Student: The target is the Activator of Hsp90 ATPase homologue 1/2-like C-terminal domain-containing protein from Flavobacterium: MITVQNTIHASIDKVWDFWTLPEHIKKWNIAIDDWFTQEVDNDLSEGGKFKYKMSKKDGSLSFDFEGIYTKVENLSLIEYRLDDNRTGKVSFEHNGNTVKITETFEPTKQDSESMQEKWCQTVIDNLKKYVENN

The starting nanobody, numbered sequentially along its chain, is: EVQLVESGGGLVQPGGSLTLSCAASGFTLDFNVLAWYRQAPGKKRELVAGIFFFGIAKYMDSVKGRFTISRDNAKNSVYLQMNSLRAEDTAVYYCATEDLLRRNSPIVWGQGTLVTVSS

Modelled complex:
């Protein structure tokens, strides 16, 4: 299991909306210069599905990052399962206008864990920057 | 220097199986797109299967459920297991990689291996 986290200086309602709404996800879910999140479908409910279309900026390649939500506790916890049965969870701990977001997930065995951690931490850091500047 | 060498092609009957192998040298497989493409005579090269970041696999619709892409880091190799082969799967199959950590990284191609599905 890999854990990434950051502390965001914003209300829990704002952080939750920015994490979960497609228009925001497309802005912060970027860790690779040549790629972007082109489309987001997000049915945020227990048993609901998510699908992020990840596309290369030159249009040559795309793939879908997708899974199913296994638990959704409003403003507090999201758990999910990928199509290959790897699991993850995102917890939101808040106190006033500060939210600690923590994502813990099963890494793929195919790539180094340190690089997977680095990329996922970059995404969480992008979220922080995006939330705090908008 | 990055090189890819494919093997495992051959002649097989419809309904048969083949395993294609792609040996990589000059880089580790980490954070590369690892893909198999194919090209039939007179047709454009098309993506058959790929492993993208976080281990996400994608398959073209016509091979989904029949083909499986995988990798073995200890052997620095990528595989394509092809089951329930059909005549339309006849093509030269190419292994390809793209480095996700390098901006504007060129795609590296192998030389190809021929798969012929014929009764």
């Amino acid at each position: 299991m890999i854990t990434v986290q950051n502390t965001i200086h914003a209300s829990i309602d704002k952080v939750w909306d920015f994490w979960t709404l497609p228009e925001h996800i497309k802005k912060w879910n970027i860790a690779i210069d040549d790629w972007f999140t082109q489309e987001v479908d997000n049915d945020l409910s227990e048993g609901g599905k998510f699908k992020y279309k990840m596309s290369k900026k030159d249009g040559s390649l795309s793939f879908d990052f997708e899974g199913i939500y296994t638990k959704v506790e409003n403003l507090s916890l999201i758990e999910y399962r990928l199509d290959d049965n790897r699991t993850g969870k995102v917890s939101f701990e808040h106190n006033g206008n500060t939210v600690k977001i923590t994502e813990t997930f099963e890494p793929t065995k195919q790539d180094s864990e340190s690089m997977q951690e680095k990329w996922c931490q970059t995404v969480i850091d992008n979220l922080k920057k995006y939330v705090e500047n908008n | 220097e990055v090189q890819l060498v494919e093997s495992g092609g051959g002649l097989v009957q419809p309904g048969g199986s083949l395993t294609l192998s792609c040996a990589a040298s000059g880089f580790t497989l980490d954070f590369n797109v690892l893909a198999w493409y194919r090209q039939a005579p007179g047709k454009k090269r098309e993506l058959v299967a790929g492993i993208f970041f976080f281990g996400i696999a994608k398959y073209m619709d016509s091979v989904k459920g029949r083909f499986t892409i995988s990798r073995d880091n200890a052997k620095n190799s990528v595989y394509l297991q092809m089951n329930s082969l059909r005549a339309e799967d006849t093509a030269v199959y190419y292994c390809a990689t793209e480095d996700l950590l390098r901006r504007n990284s060129p795609i590296v191609w192998g030389q190809g291996t021929l798969v012929t599905v014929s009764s």

Tutor: All the structures and outcomes here come from computer predictions of the interface, not from measurements.

Student: The first candidate changes the binder's phenylalanine 52 to leucine and lysine 58 to threonine. What happens?

Tutor: Both sit in CDR2. Phe52 rests against the target's Trp35, Leu61 and Phe63, while Lys58 touches Phe63 and hydrogen-bonds to the target's Ser62 backbone. The pair outperforms the start in silico and becomes the parent for further mutations. Leu52 meets target Met54 and Phe63, and Thr58 keeps lysine's contacts. Binder Val33 and Leu47 now reach target Leu61, so smaller side chains may let the surfaces settle together.

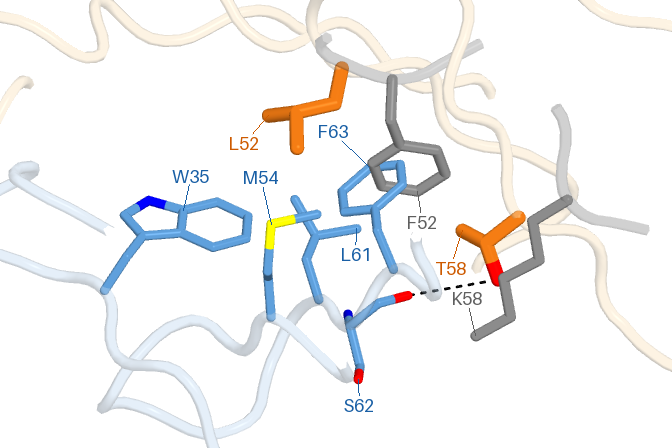
Phenylalanine 52 to leucine and lysine 58 to threonine, old side chains gray and new orange, with target Met54, Ser62 and Phe63 in blue. Here and below, any dashes link polar atoms that lie close in one sampled model; the discussion ignores those that don't recur across predictions.

Student: What about glycine 55 to methionine with isoleucine 56 to methionine?

Tutor: In CDR2, Gly55 grazes target Arg86, Thr108, Gln110 and Asp111, and Ile56 lies against target Met54, Phe63 and Phe65. This candidate underperforms the parent. Met56 keeps those partners, but Met55 presses on Gln110 while the binder's framework Arg71 loses its hold there, suggesting crowding.

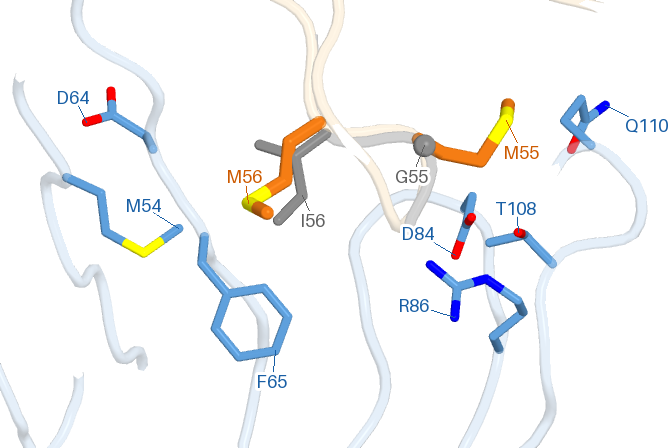
Glycine 55 and isoleucine 56 to methionine, near target Met54, Phe65 and Gln110.

Student: And phenylalanine 31 to tyrosine, in CDR1?

Tutor: Phe31 leans on the target's helical Met115, Lys118 and Trp119. The prediction is essentially unchanged, so phenylalanine stays. Tyr31 keeps Met115 and Trp119 but loses Lys118, and its hydroxyl apparently adds little.

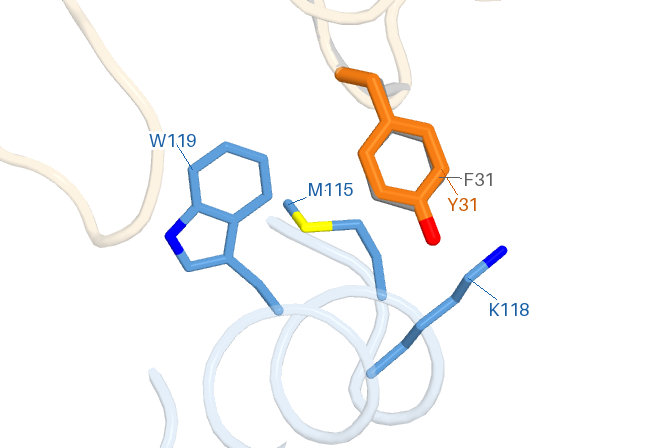
Phenylalanine 31 to tyrosine, beside target Met115, Lys118 and Trp119.

Student: How does glycine 55 to alanine fare?

Tutor: Gly55 has only those glancing contacts around target Thr108. Alanine is expected to help, and it joins the parent. Its methyl group packs against Thr108, probably filling a small gap.

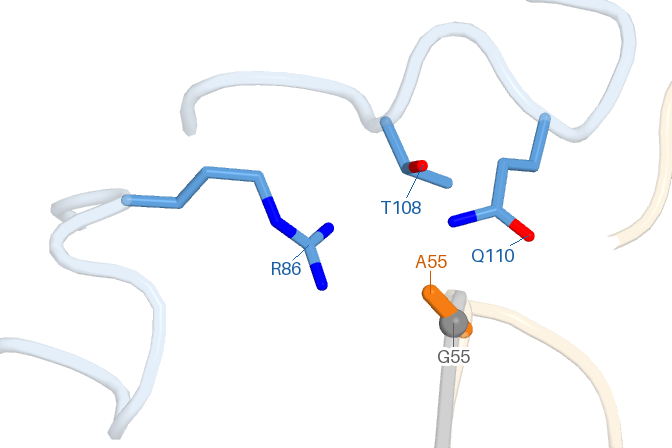
Glycine 55 to alanine, with target Arg86, Thr108 and Gln110.

Student: What does isoleucine 56 to tyrosine do?

Tutor: In this parent, Ile56 touches Phe63 and Phe65 on a target strand. Tyrosine underperforms by a wide margin. It touches the same two rings, so the contacts don't explain the drop, though its larger, flatter shape may fit poorly.

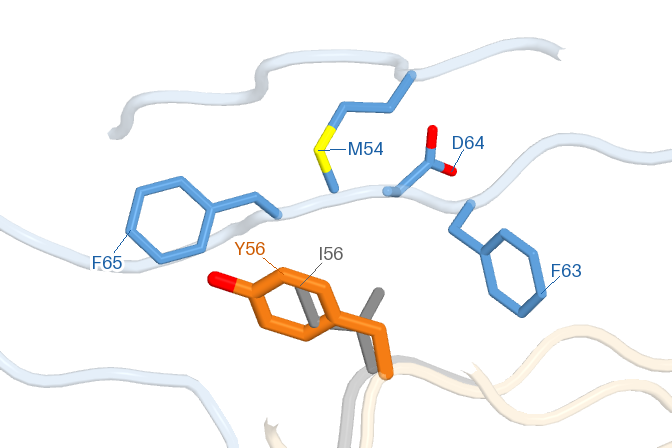
Isoleucine 56 to tyrosine, beside target Phe63 and Phe65.

Student: Suppose we combine aspartate 30 to tyrosine, isoleucine 51 to valine, glutamate 98 to phenylalanine and asparagine 104 to phenylalanine?

Tutor: Asp30 touches target Met115, and Ile51 skims target Phe63 and Gln110. In CDR3, Glu98 forms a salt bridge with target Lys56, and Asn104's backbone hydrogen-bonds to target Asp34. The combination is expected to hurt badly. Phe98 trades the salt bridge for packing on target Trp35, Lys56 and Leu61, while the other three keep their contacts. Losing the charge pair may matter, but no mutation is isolated.

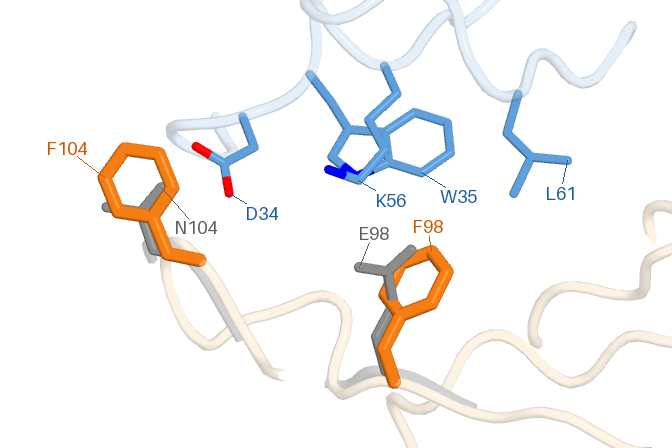
Glutamate 98 and asparagine 104 to phenylalanine, with target Asp34, Trp35 and Lys56.

Student: Next comes phenylalanine 53 to leucine with arginine 103 to glycine.

Tutor: Phe53, in CDR2, packs against target Trp119, while Arg103, in CDR3, only brushes target Asp33 and Asp34. The candidate comes out level with the parent and isn't kept. Leu53 reaches both Met115 and Trp119 on the target, suggesting that a ring is dispensable here.

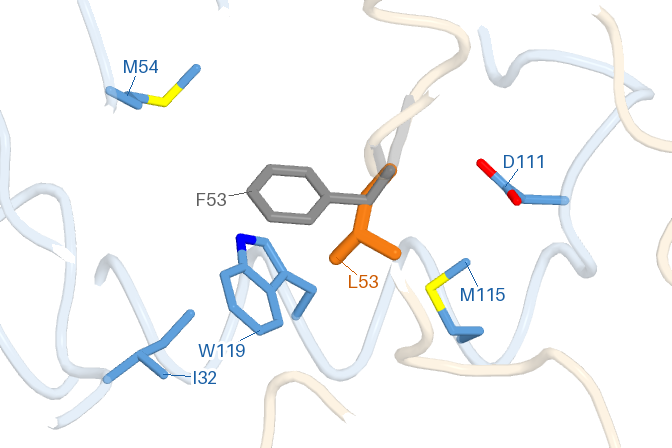
Phenylalanine 53 to leucine, near target Met115 and Trp119.

Student: And isoleucine 51 to leucine with phenylalanine 53 to aspartate?

Tutor: Ile51 hardly reaches the target, whereas Phe53 rests on its Trp119. This pair severely underperforms in silico. No reliable binding arrangement emerges, so there are no new contacts to interpret. Placing a charge against a hydrophobic surface is a plausible cause.

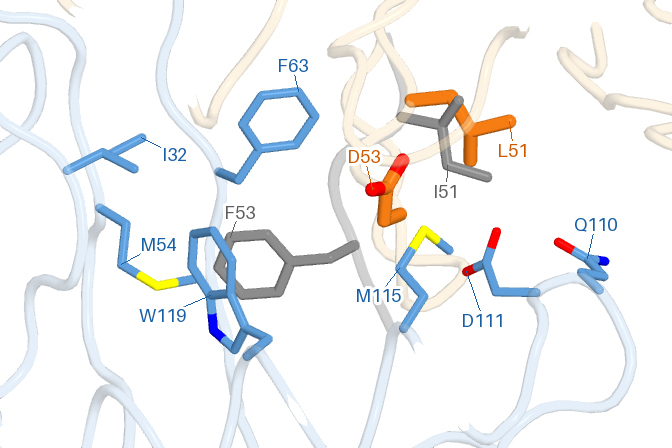
Isoleucine 51 to leucine and phenylalanine 53 to aspartate, with target Phe63, Asp111 and Trp119.

Student: What about alanine 55 to isoleucine?

Tutor: Ala55 sits against target Thr108. The mutation is expected to hurt greatly. Ile55 scarcely touches Thr108, binder Phe54 loses target Cys120, and binder Arg71 again lets go of target Gln110. Together with the methionine candidate, this suggests room for a methyl group and little more.

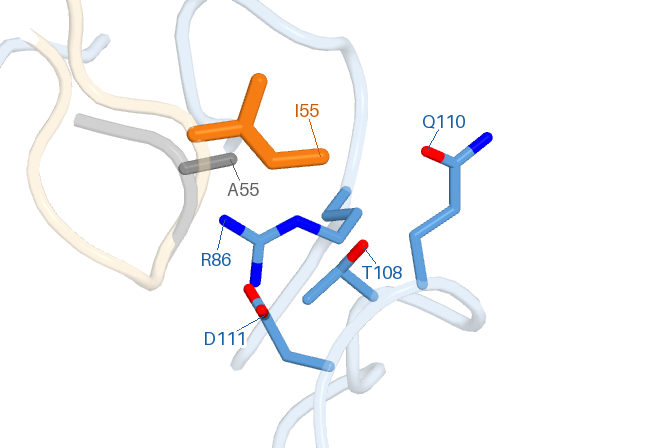
Alanine 55 to isoleucine, near target Thr108, Gln110 and Asp111.

Student: How about aspartate 30 to isoleucine with phenylalanine 53 to serine?

Tutor: The old residues contact the target helix, Asp30 at Met115 and Phe53 at Trp119. The candidate falls far below the parent, and its placement on the target is uncertain. Small, polar serine may leave Trp119 poorly covered, although Ile30 could contribute.

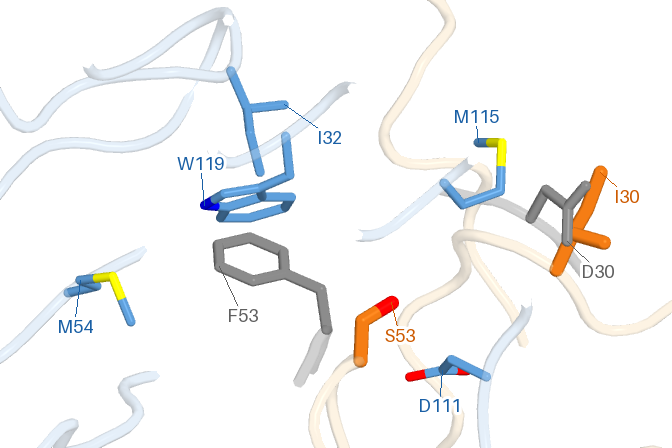
Aspartate 30 to isoleucine and phenylalanine 53 to serine, with target Met115 and Trp119.

Student: And phenylalanine 53 to glutamate with arginine 103 to lysine?

Tutor: Phe53 covers target Trp119, and Arg103 lies loosely by target Asp33 and Asp34. These mutations underperform heavily. The binder shifts, Glu53 and its Asp30 both end up near the target's negative Asp111, and binder Phe54 loses its backbone hydrogen bonds. Lys103 remains peripheral, so repulsion and lost hydrophobic packing at 53 seem the likelier causes.

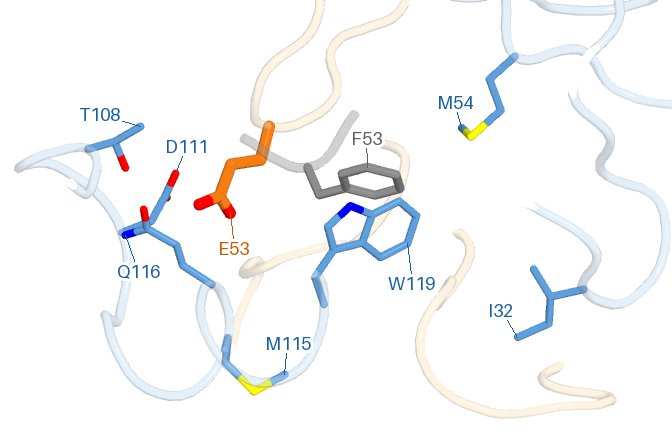
Phenylalanine 53 to glutamate, near target Asp111, Met115 and Trp119.

Student: What follows from glutamate 98 to aspartate with asparagine 104 to aspartate?

Tutor: Glu98 pairs with target Lys56, and Asn104's backbone bonds to target Asp34. The change is expected to hurt. Asp98 preserves the salt bridge, but Asp104 makes no lasting contact, perhaps because the target's Asp33 and Asp34 repel it.

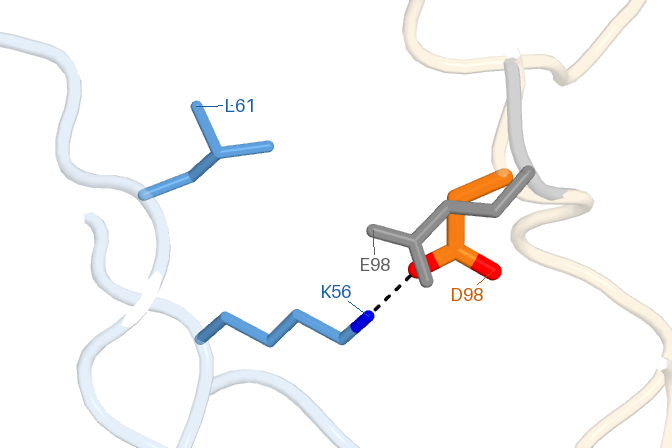
Glutamate 98 to aspartate, beside target Lys56 and Leu61.

Student: What about phenylalanine 54 to glycine?

Tutor: This CDR2 ring nestles among target Phe105, Gln116, Trp119 and Cys120, and the residue's backbone hydrogen-bonds to target Arg86 and Asp111. Glycine underperforms drastically. It merely grazes target Gln110 and Asp111, and the binder moves, which suggests that the side chain acts as an anchor.

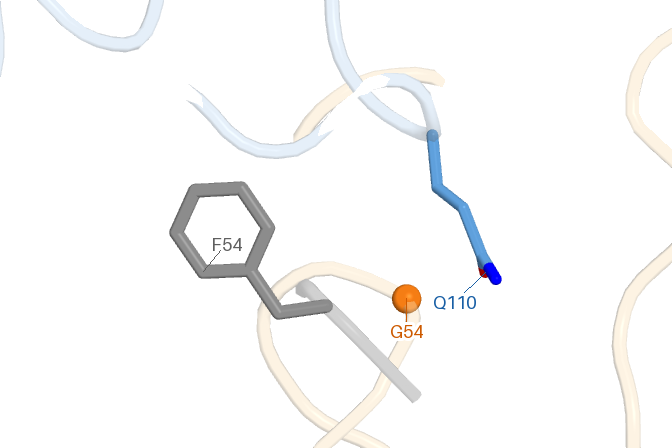
Phenylalanine 54 to glycine near target Gln110, with the old binder overlaid on the new pose.

Student: Another candidate has asparagine 32 to arginine, phenylalanine 53 to isoleucine, phenylalanine 54 to leucine and proline 106 to glutamate. How does it do?

Tutor: Asn32 in CDR1 and Pro106 in CDR3 have no stable partners. Both phenylalanines touch target Trp119, with Phe54 also in the pocket just described. The candidate outperforms the parent in silico, and all four mutations carry forward. Ile53 contacts target Met115 and Trp119, while Leu54 retains target Gln116, Cys120 and the backbone bonds. Arg32 and Glu106 make no steady contact, but binder Arg103 gains a salt bridge to target Asp33, and binder Phe31 reaches target Lys118. Compact hydrophobic residues may fit the helix better, though no single mutation can take the credit.

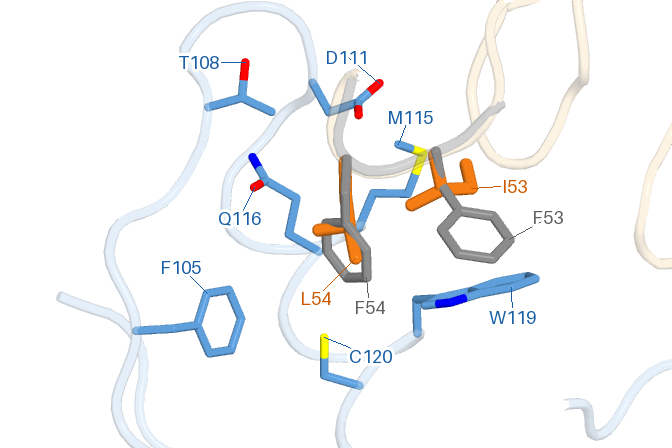
Phenylalanine 53 to isoleucine and phenylalanine 54 to leucine, with target Met115, Gln116, Trp119 and Cys120.

Student: And leucine 54 to tryptophan?

Tutor: Leu54 lies against target Gln116 and Cys120. Tryptophan makes no appreciable difference, so leucine stays. Trp54 reaches target Phe65, Tyr80, Leu82 and Phe105 and hydrogen-bonds to Gln116, but loses Cys120. The pocket seems to accept various sizeable hydrophobic groups without rewarding extra contacts.

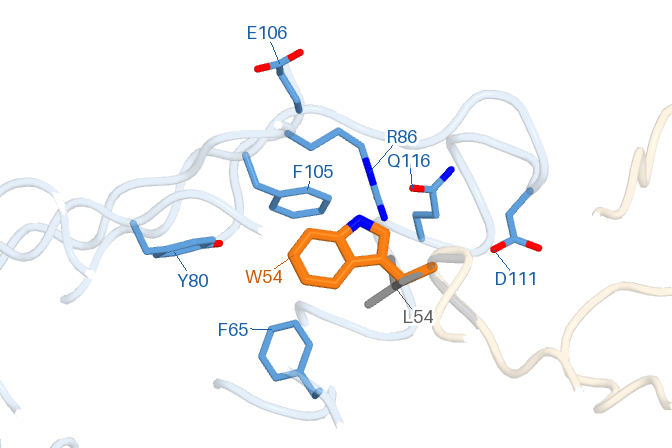
Leucine 54 to tryptophan, among target Phe65, Tyr80, Phe105 and Gln116.

Student: What of arginine 103 to lysine with asparagine 104 to glycine?

Tutor: Arg103 now pairs with target Asp33, and Asn104 bonds to target Asp34. The result is roughly a tie, leaving the parent in place. Lys103 touches Asp33 without the salt bridge, and Gly104 keeps the backbone bond, so neither original side chain looks essential.

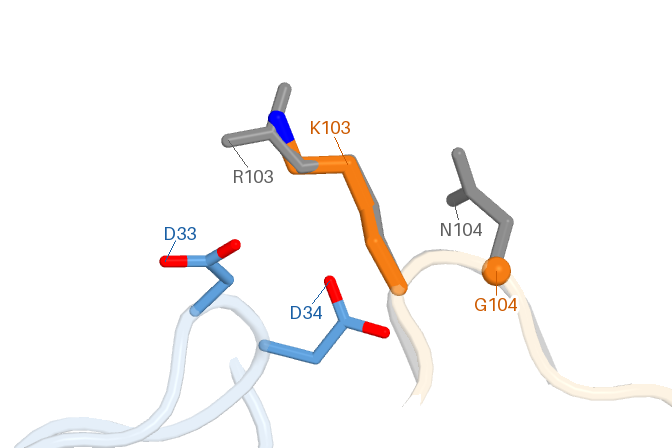
Arginine 103 to lysine and asparagine 104 to glycine, beside target Asp33 and Asp34.

Student: How about phenylalanine 31 to isoleucine with glutamate 98 to glutamine?

Tutor: Phe31 spans target Met115, Lys118 and Trp119, while Glu98 makes its salt bridge to target Lys56. This pair is expected to hurt substantially. Ile31 retains only Met115, and Gln98 offers Lys56 just a hydrogen bond. Either loss, or both, could be responsible.

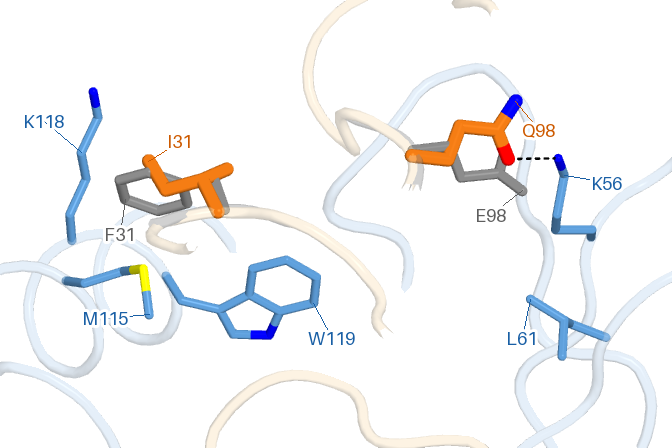
Phenylalanine 31 to isoleucine and glutamate 98 to glutamine, with target Lys56, Met115 and Trp119.

Student: And aspartate 30 to lysine, phenylalanine 31 to leucine, leucine 52 to isoleucine and isoleucine 56 to asparagine together?

Tutor: Asp30 and Phe31 meet the target helix around Met115. Leu52 touches target Phe63, and Ile56 covers target Met54, Phe63 and Phe65. The candidate underperforms sharply, with no dependable model of the complex. Disturbing both hydrophobic patches may be too much, but the effects can't be separated.

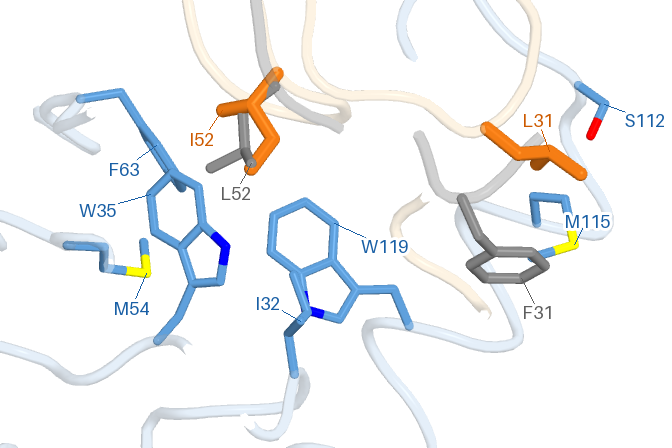
Phenylalanine 31 to leucine and leucine 52 to isoleucine, near target Phe63, Met115 and Trp119.

Student: Which design is best overall?

Tutor: The current parent, which differs from the start by Arg32, Leu52, Ile53, Leu54, Ala55, Thr58 and Glu106. It far outperforms the start in silico, and its interface is confidently predicted. Its sequence is: EVQLVESGGGLVQPGGSLTLSCAASGFTLDFRVLAWYRQAPGKKRELVAGILILAIATYMDSVKGRFTISRDNAKNSVYLQMNSLRAEDTAVYYCATEDLLRRNSEIVWGQGTLVTVSS

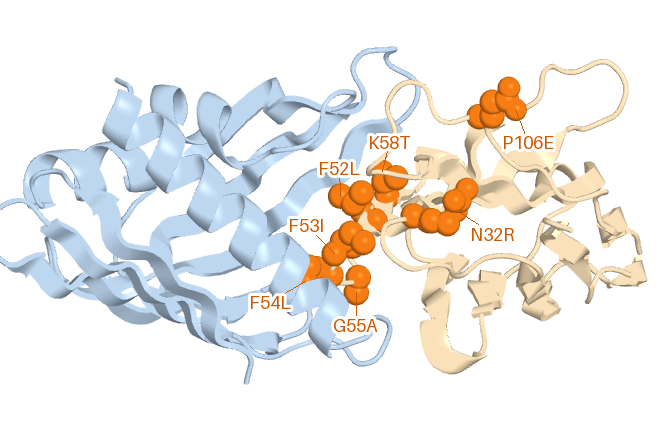
The final complex, with the target pale blue, the binder pale orange and side chains that differ from the start as orange spheres.

Student: So what does this target want from a binder?

Tutor: The predictions favor a closely fitted, hydrophobic CDR2. Binder position 53 suits isoleucine, leucine or phenylalanine against target Trp119. Position 54 suits leucine or an aromatic residue near target Gln116, with its backbone bonded to target Arg86 and Asp111, and position 55 favors alanine against target Thr108. The binder's Leu52, Ile56 and Thr58 gather around target Phe63.

Outside that loop, they favor an aromatic ring at binder position 31 against the helix and a negative charge at 98 facing target Lys56, although both preferences rest partly on combined mutations. They argue against polar or acidic residues at 53, glycine at 54, bulk at 55, tyrosine at 56 and, more tentatively, an acid at 104.